# Helix and Strand: A Nanobody on a Bacterial DUF503 Protein

## The surface under the binder

The surface covered by this binder combines one stretch of helix with a neighboring stretch of strand. The helix offers mostly polar and acidic side chains with a few greasy ones among them, while the strand offers exposed backbone, hydrophobic side chains and further acids. The target is a bacterial protein containing a DUF503 domain, and the binder is a nanobody, a single antibody domain that reaches its target mainly through loops called CDRs. Structures and outcomes alike are computed, read from a model's own judgment of the interface, and nothing here was measured.

Target sequence: MGMVIGFGTISLRLPENNTLKGKRKIIKSILGKMKNTFNVSAAEVDYNDVHRKAEIGFSMVGNETGHINSKMDKLINMVDDSGIAELIDTQIEIMHC

Starting nanobody sequence: QVQLVESGGGLVQAGGSLRLSCAASGLTVSTYTMGWFRQAPGKEREFVAAINRFGGTEYADSVKGRFTISRDNSKNTQYLQMNSLKPEDTAVYYCAASKYNYIAEPEFVDYWGQGTQVTVSS

Residues are numbered sequentially along each chain, not by an antibody scheme.

In the starting model, CDR2 of the binder lay over the far end of the target's helix and the strand. The binder's N52 side chain hydrogen-bonded to the backbone of the target's T90, R53 formed a salt bridge with D80 and a hydrogen bond to N77, and F54 rested against I76, D80, L87, D89 and T90. The backbone of G56 bonded to D89. From CDR3, Y100 leaned on N69 and D73, N101 bonded to D73 through both backbone and side chain, and Y102 spanned N69 and the strand residues I92, E93 and I94. E105 bonded to H96, and F108 covered T65, G66 and N69.

## Where CDR3 meets the helix

The first mutant combined Y102D and F108L, both in CDR3. Its binding to the target was predicted to underperform the running best, here the starting design, by a wide margin. Before the change, Y102 had bridged helix and strand while F108 sat against T65, G66 and N69. The model could not settle the mutant into a reliable pose, so its new contacts cannot be read. Both mutations removed an aromatic ring, and the lost ring surface may be the reason, though the pair cannot be separated.

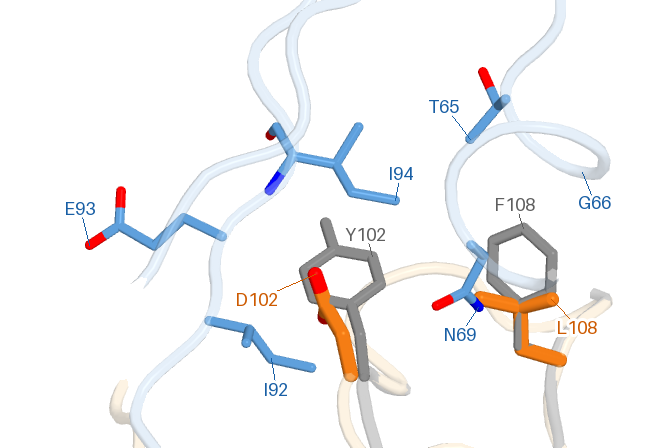
Y102D and F108L laid onto the earlier design's pose, with the old side chain gray, the new one orange and the target's T65, G66, N69, I92, E93 and I94 blue. Only one of the repeated predictions is pictured each time, with dashes for its possible hydrogen bonds; the text follows the consensus of the predictions, so the two can differ.

The second mutant paired N52Q in CDR2 with N101W in CDR3. From what the model said, the pair likely diminished binding severely. Q52 lost the hydrogen bond to the backbone of T90 and only grazed T90 and I92. W101 kept its backbone bond to D73 and gained a hydrogen bond to N77, but its side chain no longer bonded to D73. Elsewhere, R53 lost both N77 and D80, and F54 came away from I76. The larger side chains may have disturbed neighboring contacts, but which mutation did more is unknown.

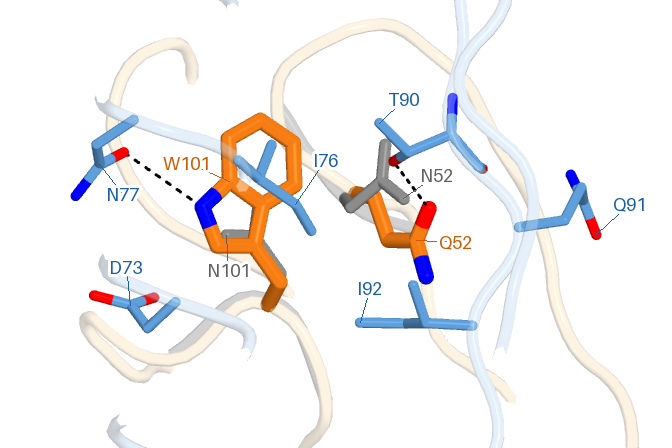
N52Q and N101W beside the target's D73, I76, N77, T90, Q91 and I92.

## Along the strand

Next came T31S in CDR1 together with E58N at the end of CDR2. Model output for T31S/E58N: improved binding to the target, by a clear step. Residue 31 had no steady contact with the target before or after. Residue 58 lightly touched I92 in both versions, while the backbone of the adjacent T57 gained a hydrogen bond to Q91. E58 had carried a negative charge close to a strand that includes the acidic E93, so its removal may have eased repulsion. The pair was not split, but both mutations were carried forward into the new running best.

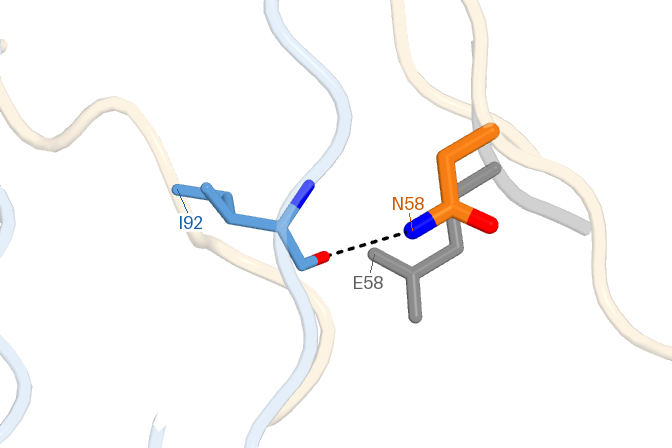
E58N beside the target's I92.

Y102F was then tried alone, a change that strips only the hydroxyl from the ring. The Y102F variant's binding to the target was predicted to underperform the running best. Yet F102 kept the backbone bond to N69 and the packing on N69, I92, E93 and I94, and even added M72. Changes appeared nearby: F54 lost T90 and T57 lost its bond to Q91, while K64, just beyond CDR2, gained a salt bridge with E93. The contacts at position 102 do not explain the decline. Y102 stayed.

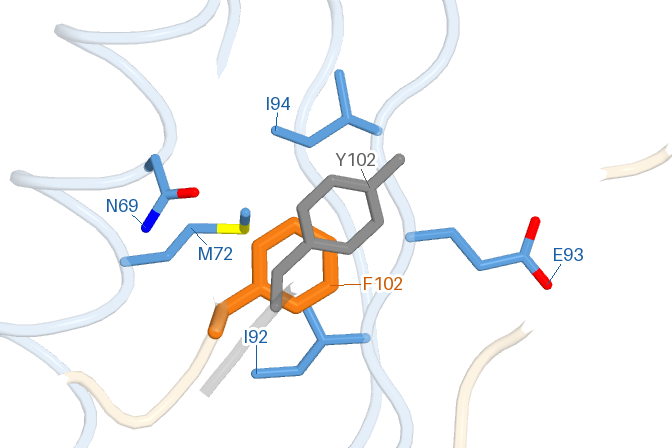
Y102F beside the target's N69, M72, I92, E93 and I94.

The following mutant joined N52S in CDR2 to Y102N in CDR3. From what the model said, N52S/Y102N likely diminished binding, and by a large amount. In the running best, N52 held the backbone of T90 and Y102 spread across N69 and the strand. No trustworthy arrangement emerged for the mutant, so the fate of these contacts is unknown. N102 is polar but much smaller than tyrosine and has no ring, which may have left the strand poorly covered. N52S may have contributed too.

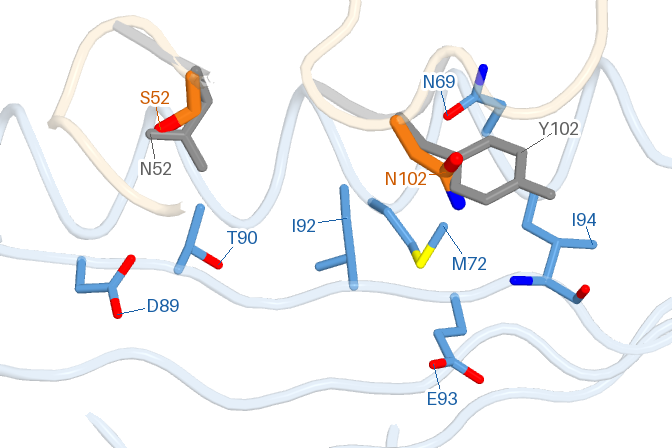
N52S and Y102N laid onto the earlier design's pose, beside the target's N69, M72, D89, T90, I92, E93 and I94.

G55I, in the middle of CDR2, was next combined with Y102F. Model output for G55I/Y102F: impaired binding to the target. G55 had only grazed D89, whereas I55 packed against it. F102 retained every contact that Y102 had made. The drop was of the same order as for Y102F alone, so the added bulk at position 55 brought no visible rescue. An isoleucine against a charged aspartate is a weak chemical match, which may be why. The running best kept G55 and Y102.

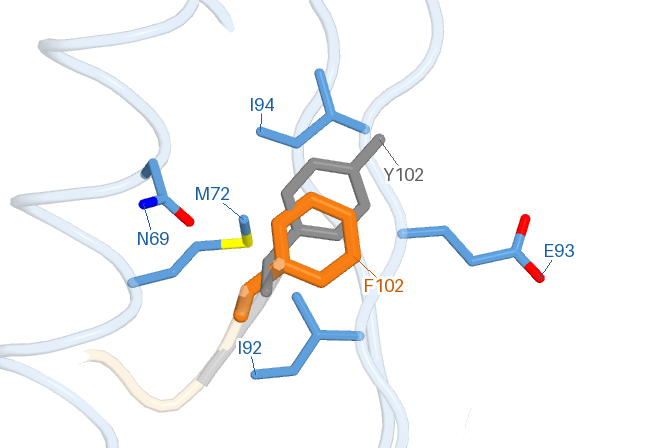
Y102F, from the mutant that also carried G55I, beside the target's N69, M72, I92, E93 and I94.

Another mutant set F54L in CDR2 alongside Y102F. The F54L/Y102F variant's binding to the target was predicted to fall far below the running best. F54 had packed on I76, D80, L87 and T90; L54 touched L87, I88 and D89 instead, losing the helix. R53 lost its hydrogen bond to N77, and the backbone bonds of G56 to D89 and T57 to Q91 disappeared. Y102F alone had cost less, so F54L probably added to the damage, perhaps because leucine lacks the flat ring that had reached both helix and strand.

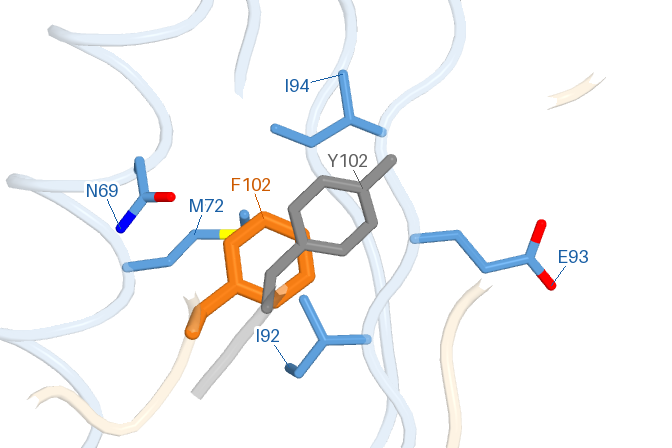
Y102F, from the mutant that also carried F54L, beside the target's N69, M72, I92, E93 and I94.

## Positions 54 and 101

The next mutant carried N101A and F108L, both in CDR3. From what the model said, N101A/F108L likely diminished binding greatly. N101 had held D73 through backbone and side chain and packed on I76, while F108 had covered T65, G66 and N69. The model gave no dependable pose for the mutant. Alanine cannot make a side-chain hydrogen bond to D73, a probable loss, but F108L changed at the same time and the two effects remain entangled.

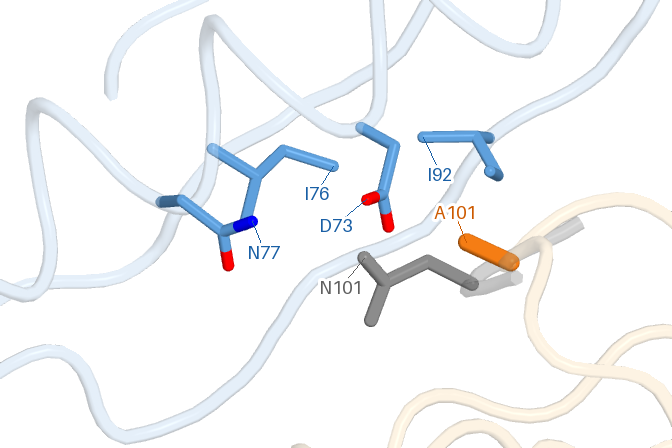
N101A beside the target's D73, I76, N77 and I92.

F54H tested position 54 by itself. Model output for F54H: impaired binding to the target. H54 gained a hydrogen bond to D80 and still packed on D80 and L87, but it lost the contacts with I76 and T90. N52 picked up a hydrogen bond to T90. The new polar contact evidently did not make up for what was lost in the model, possibly because histidine is a more polar, less greasy ring than phenylalanine. F54 was retained.

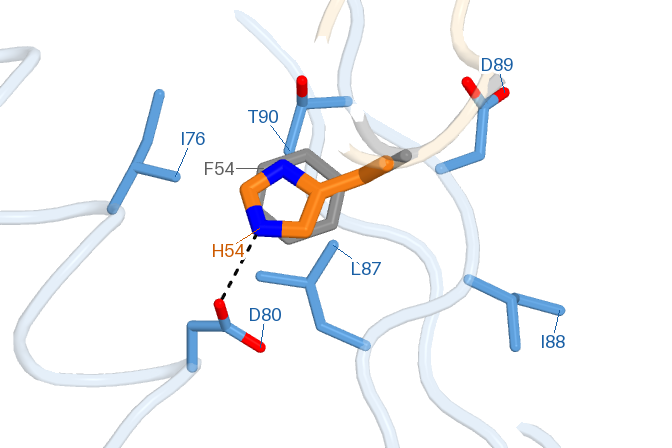
F54H beside the target's I76, D80, L87, I88, D89 and T90.

N101H was another single mutation, at the CDR3 position facing D73. The N101H variant's binding to the target was predicted to outperform the running best by a clear step. The listed contacts were the same before and after: a backbone bond to D73, a side-chain bond to D73 and packing on I76. They therefore do not explain the gain. One possibility is that histidine, which can carry a positive charge, suits the acidic D73 better than neutral asparagine. H101 was carried forward.

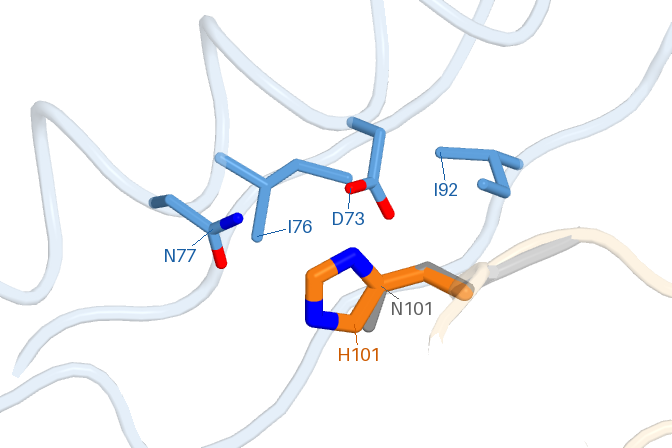
N101H beside the target's D73, I76, N77 and I92.

R53S in CDR2 was then joined to H101T in CDR3. From what the model said, R53S/H101T likely had no real effect on binding. This was striking, because S53 made no steady contact, giving up both the salt bridge with D80 and the hydrogen bond to N77. T101 kept both bonds to D73 but shifted its packing from I76 to I92, and Y100 moved off D73. The contacts do not explain the even result, and the two mutations could have offset each other. The running best kept R53 and H101.

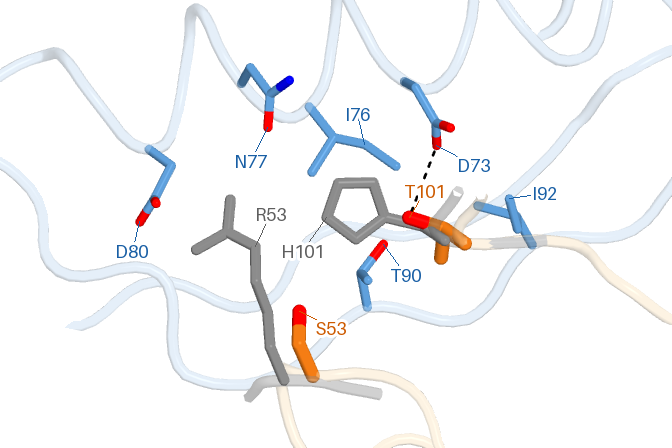
R53S and H101T beside the target's D73, I76, N77, D80, T90 and I92.

Two CDR2 mutations, F54Y and G56K, came next. The F54Y/G56K variant's binding to the target was predicted to underperform the running best. Y54 gained a hydrogen bond to D80 and packed on L87, I88, D89 and T90, but lost I76. K56 packed on D89 and Q91, which G56 had merely brushed. Meanwhile T57 lost its backbone bond to Q91, and H101 exchanged its side-chain bond to D73 for one to N77. The more polar tyrosine may have fitted less well beside I76, though lysine's share in the result is unresolved.

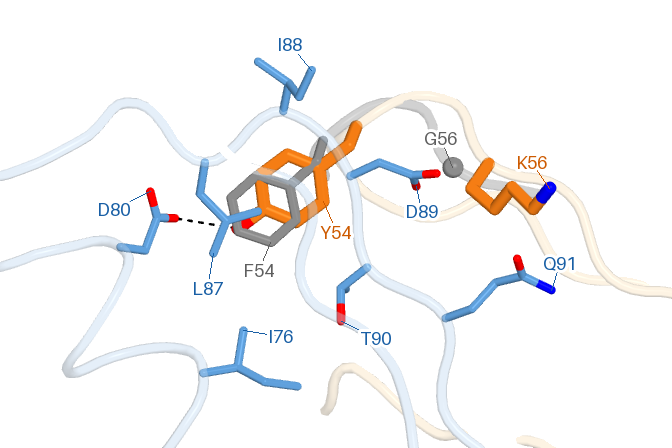
F54Y and G56K beside the target's I76, D80, L87, I88, D89, T90 and Q91.

F54T in CDR2 was then paired with Y100Q in CDR3. Model output for F54T/Y100Q: strongly impaired binding to the target. T54 formed hydrogen bonds to T90, including its backbone, and packed on L87 and D89, but no longer reached I76 or D80. Q100 bonded to N69 in place of the packing that Y100 had made on N69 and D73. Both mutations swapped an aromatic ring for a smaller or more flexible polar group, and the lost ring surface may have outweighed the new bonds.

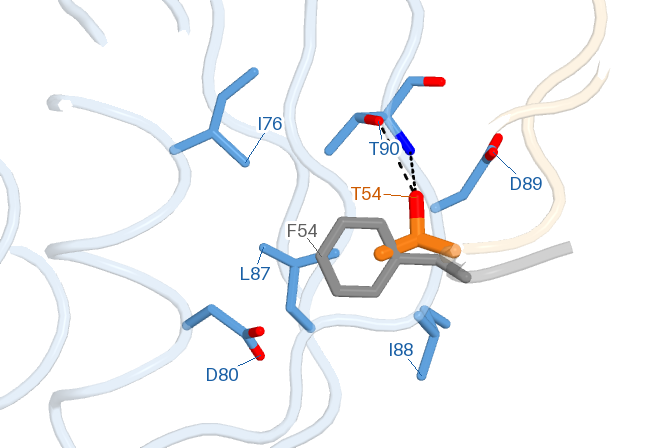
F54T beside the target's I76, D80, L87, I88, D89 and T90.

## The aromatic stretch of CDR3

Y100Q returned in a mutant with F108H. From what the model said, Y100Q/F108H likely diminished binding by a large amount. Q100 bonded to N69 and still packed on D73, but H108 barely met T65 and N69, where F108 had sat firmly. R53 lost N77, E105 lost its hydrogen bond to H96, and the side chain of H101 turned its bond from D73 to N77. Histidine's greater polarity may have suited the F108 site poorly, although Y100Q could also have contributed.

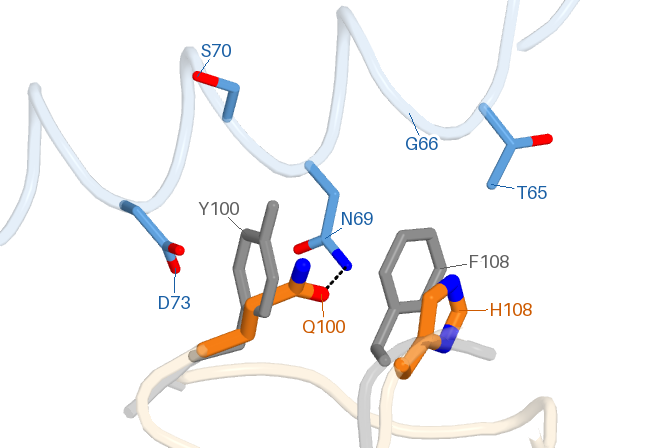
Y100Q and F108H beside the target's T65, G66, N69, S70 and D73.

F54W in CDR2 and F108L in CDR3 were combined next. The F54W/F108L variant's binding to the target was predicted to fall far short of the running best. W54 packed on L87, I88 and T90 but lost I76 and D80. L108 kept T65 and N69 without G66. R53 lost its bond to N77, and the backbone of Y102 lost its bond to N69. Tryptophan's extra size may have been too much for the site at position 54, but F108L clouds that reading.

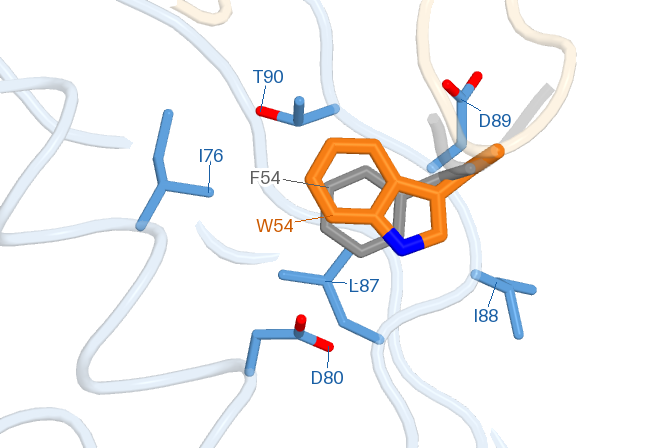
F54W beside the target's I76, D80, L87, I88, D89 and T90.

The next mutant placed Y100H and Y102W together in CDR3. Model output for Y100H/Y102W: improved binding to the target, by a clear step. H100 kept the packing on N69 and D73 and added a hydrogen bond to D73. W102 kept the backbone bond to N69 and the contacts with I92, E93 and I94, and extended to T65. In CDR2, N58 gained a hydrogen bond to E93. Tryptophan's larger ring system may have covered more of the surface, but the gain belongs to the pair. Both mutations entered the running best.

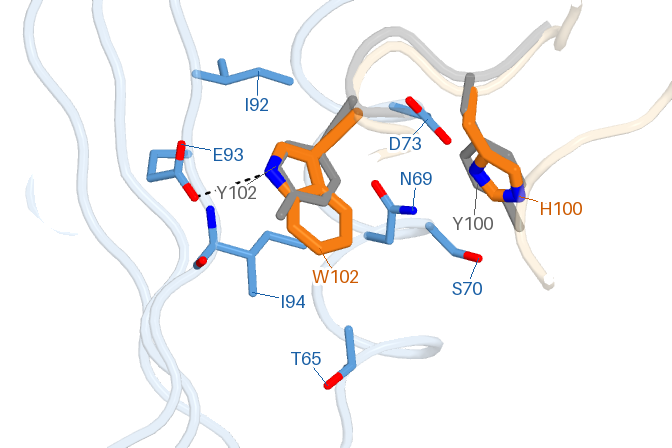
Y100H and Y102W beside the target's T65, N69, S70, D73, I92, E93 and I94.

F108L was now tried alone. The F108L variant's binding to the target was predicted to underperform the running best by a wide margin. Where F108 had packed on T65, G66 and N69, L108 only skimmed N69. H100 also lost its packing on N69, and the side chain of H101 moved its bond from D73 to N77. With no partner to share the blame, this mutant suggested that leucine, lacking the aromatic ring, covers this patch of helix too thinly. F108 was kept.

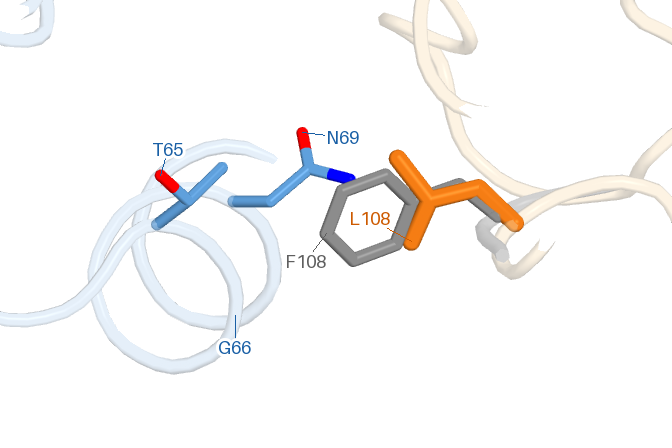
F108L beside the target's T65, G66 and N69.

H100Y and H101A then altered two neighbors in CDR3. From what the model said, H100Y/H101A likely diminished binding greatly. Y100 packed on N69 and S70 but lost D73 altogether. A101 kept its backbone bond to D73, lost the side-chain bond, and traded I76 for I92. Together the mutations removed both side-chain hydrogen bonds to the acidic D73, which may explain the decline, though neither was tested alone on this background. The running best was unchanged.

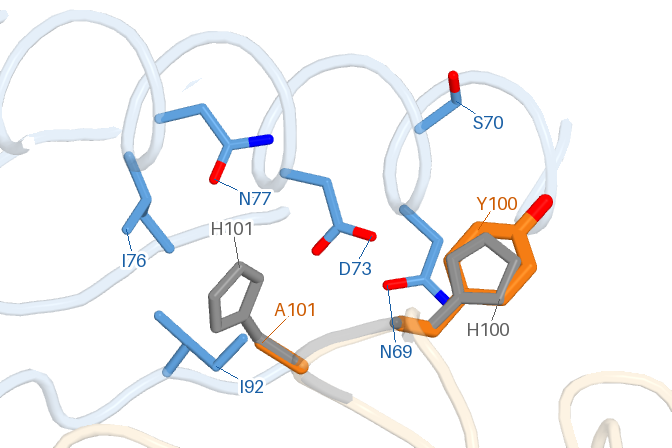
H100Y and H101A beside the target's N69, S70, D73, I76, N77 and I92.

The overall best was therefore the mutant that had introduced Y100H and Y102W, which also carried T31S, E58N and N101H. It was predicted to bind far better than the starting design, with a confidently modelled interface.

Best design sequence: QVQLVESGGGLVQAGGSLRLSCAASGLTVSSYTMGWFRQAPGKEREFVAAINRFGGTNYADSVKGRFTISRDNSKNTQYLQMNSLKPEDTAVYYCAASKHHWIAEPEFVDYWGQGTQVTVSS

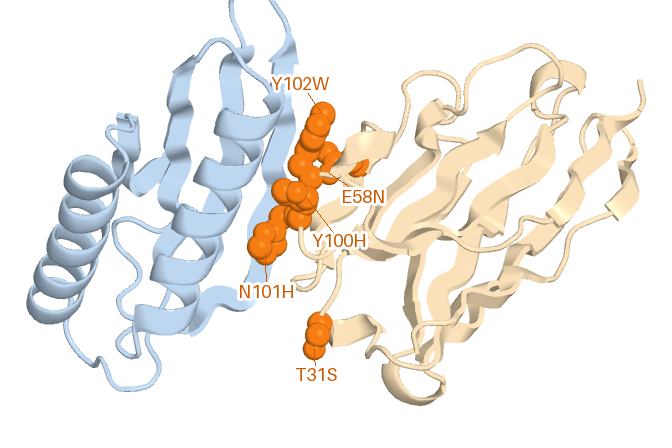
The whole final complex, with the target pale blue, the binder pale orange and the side chains that differ from the start shown as orange spheres.

## What this surface asks of a binder

The predictions favor an aromatic side chain at 108 above all. Leucine failed there alone as well as in company, and histidine failed in a pair. Phenylalanine is also favored at 54, where it spans I76 on the helix and L87 and T90 on the strand. Every replacement tried there lost I76 and scored worse, although only histidine was tested alone.

At 101, facing D73, the predictions favor a polar side chain that can hydrogen-bond to the acid. Histidine was preferred to asparagine, threonine held level alongside R53S, and mutants with alanine or tryptophan fared badly in combination. At 100, histidine looks promising for the same acid, and at 102 a large ring able to cover N69 and the strand, with tryptophan the leading choice. Those two gains arrived together, so their shares are unknown.

Along the strand, asparagine at 58 is favored over glutamate, with the caveat that T31S came with it. N52 is best left in place, since both mutants that changed it did poorly, each with a second mutation. The R53 salt bridge with D80 may matter less than it appears.

The main things to avoid are small or flexible side chains where rings cover the surface, and the loss of side-chain bonds to D73. A new hydrogen bond was no guarantee of a better prediction when packing was given up to get it.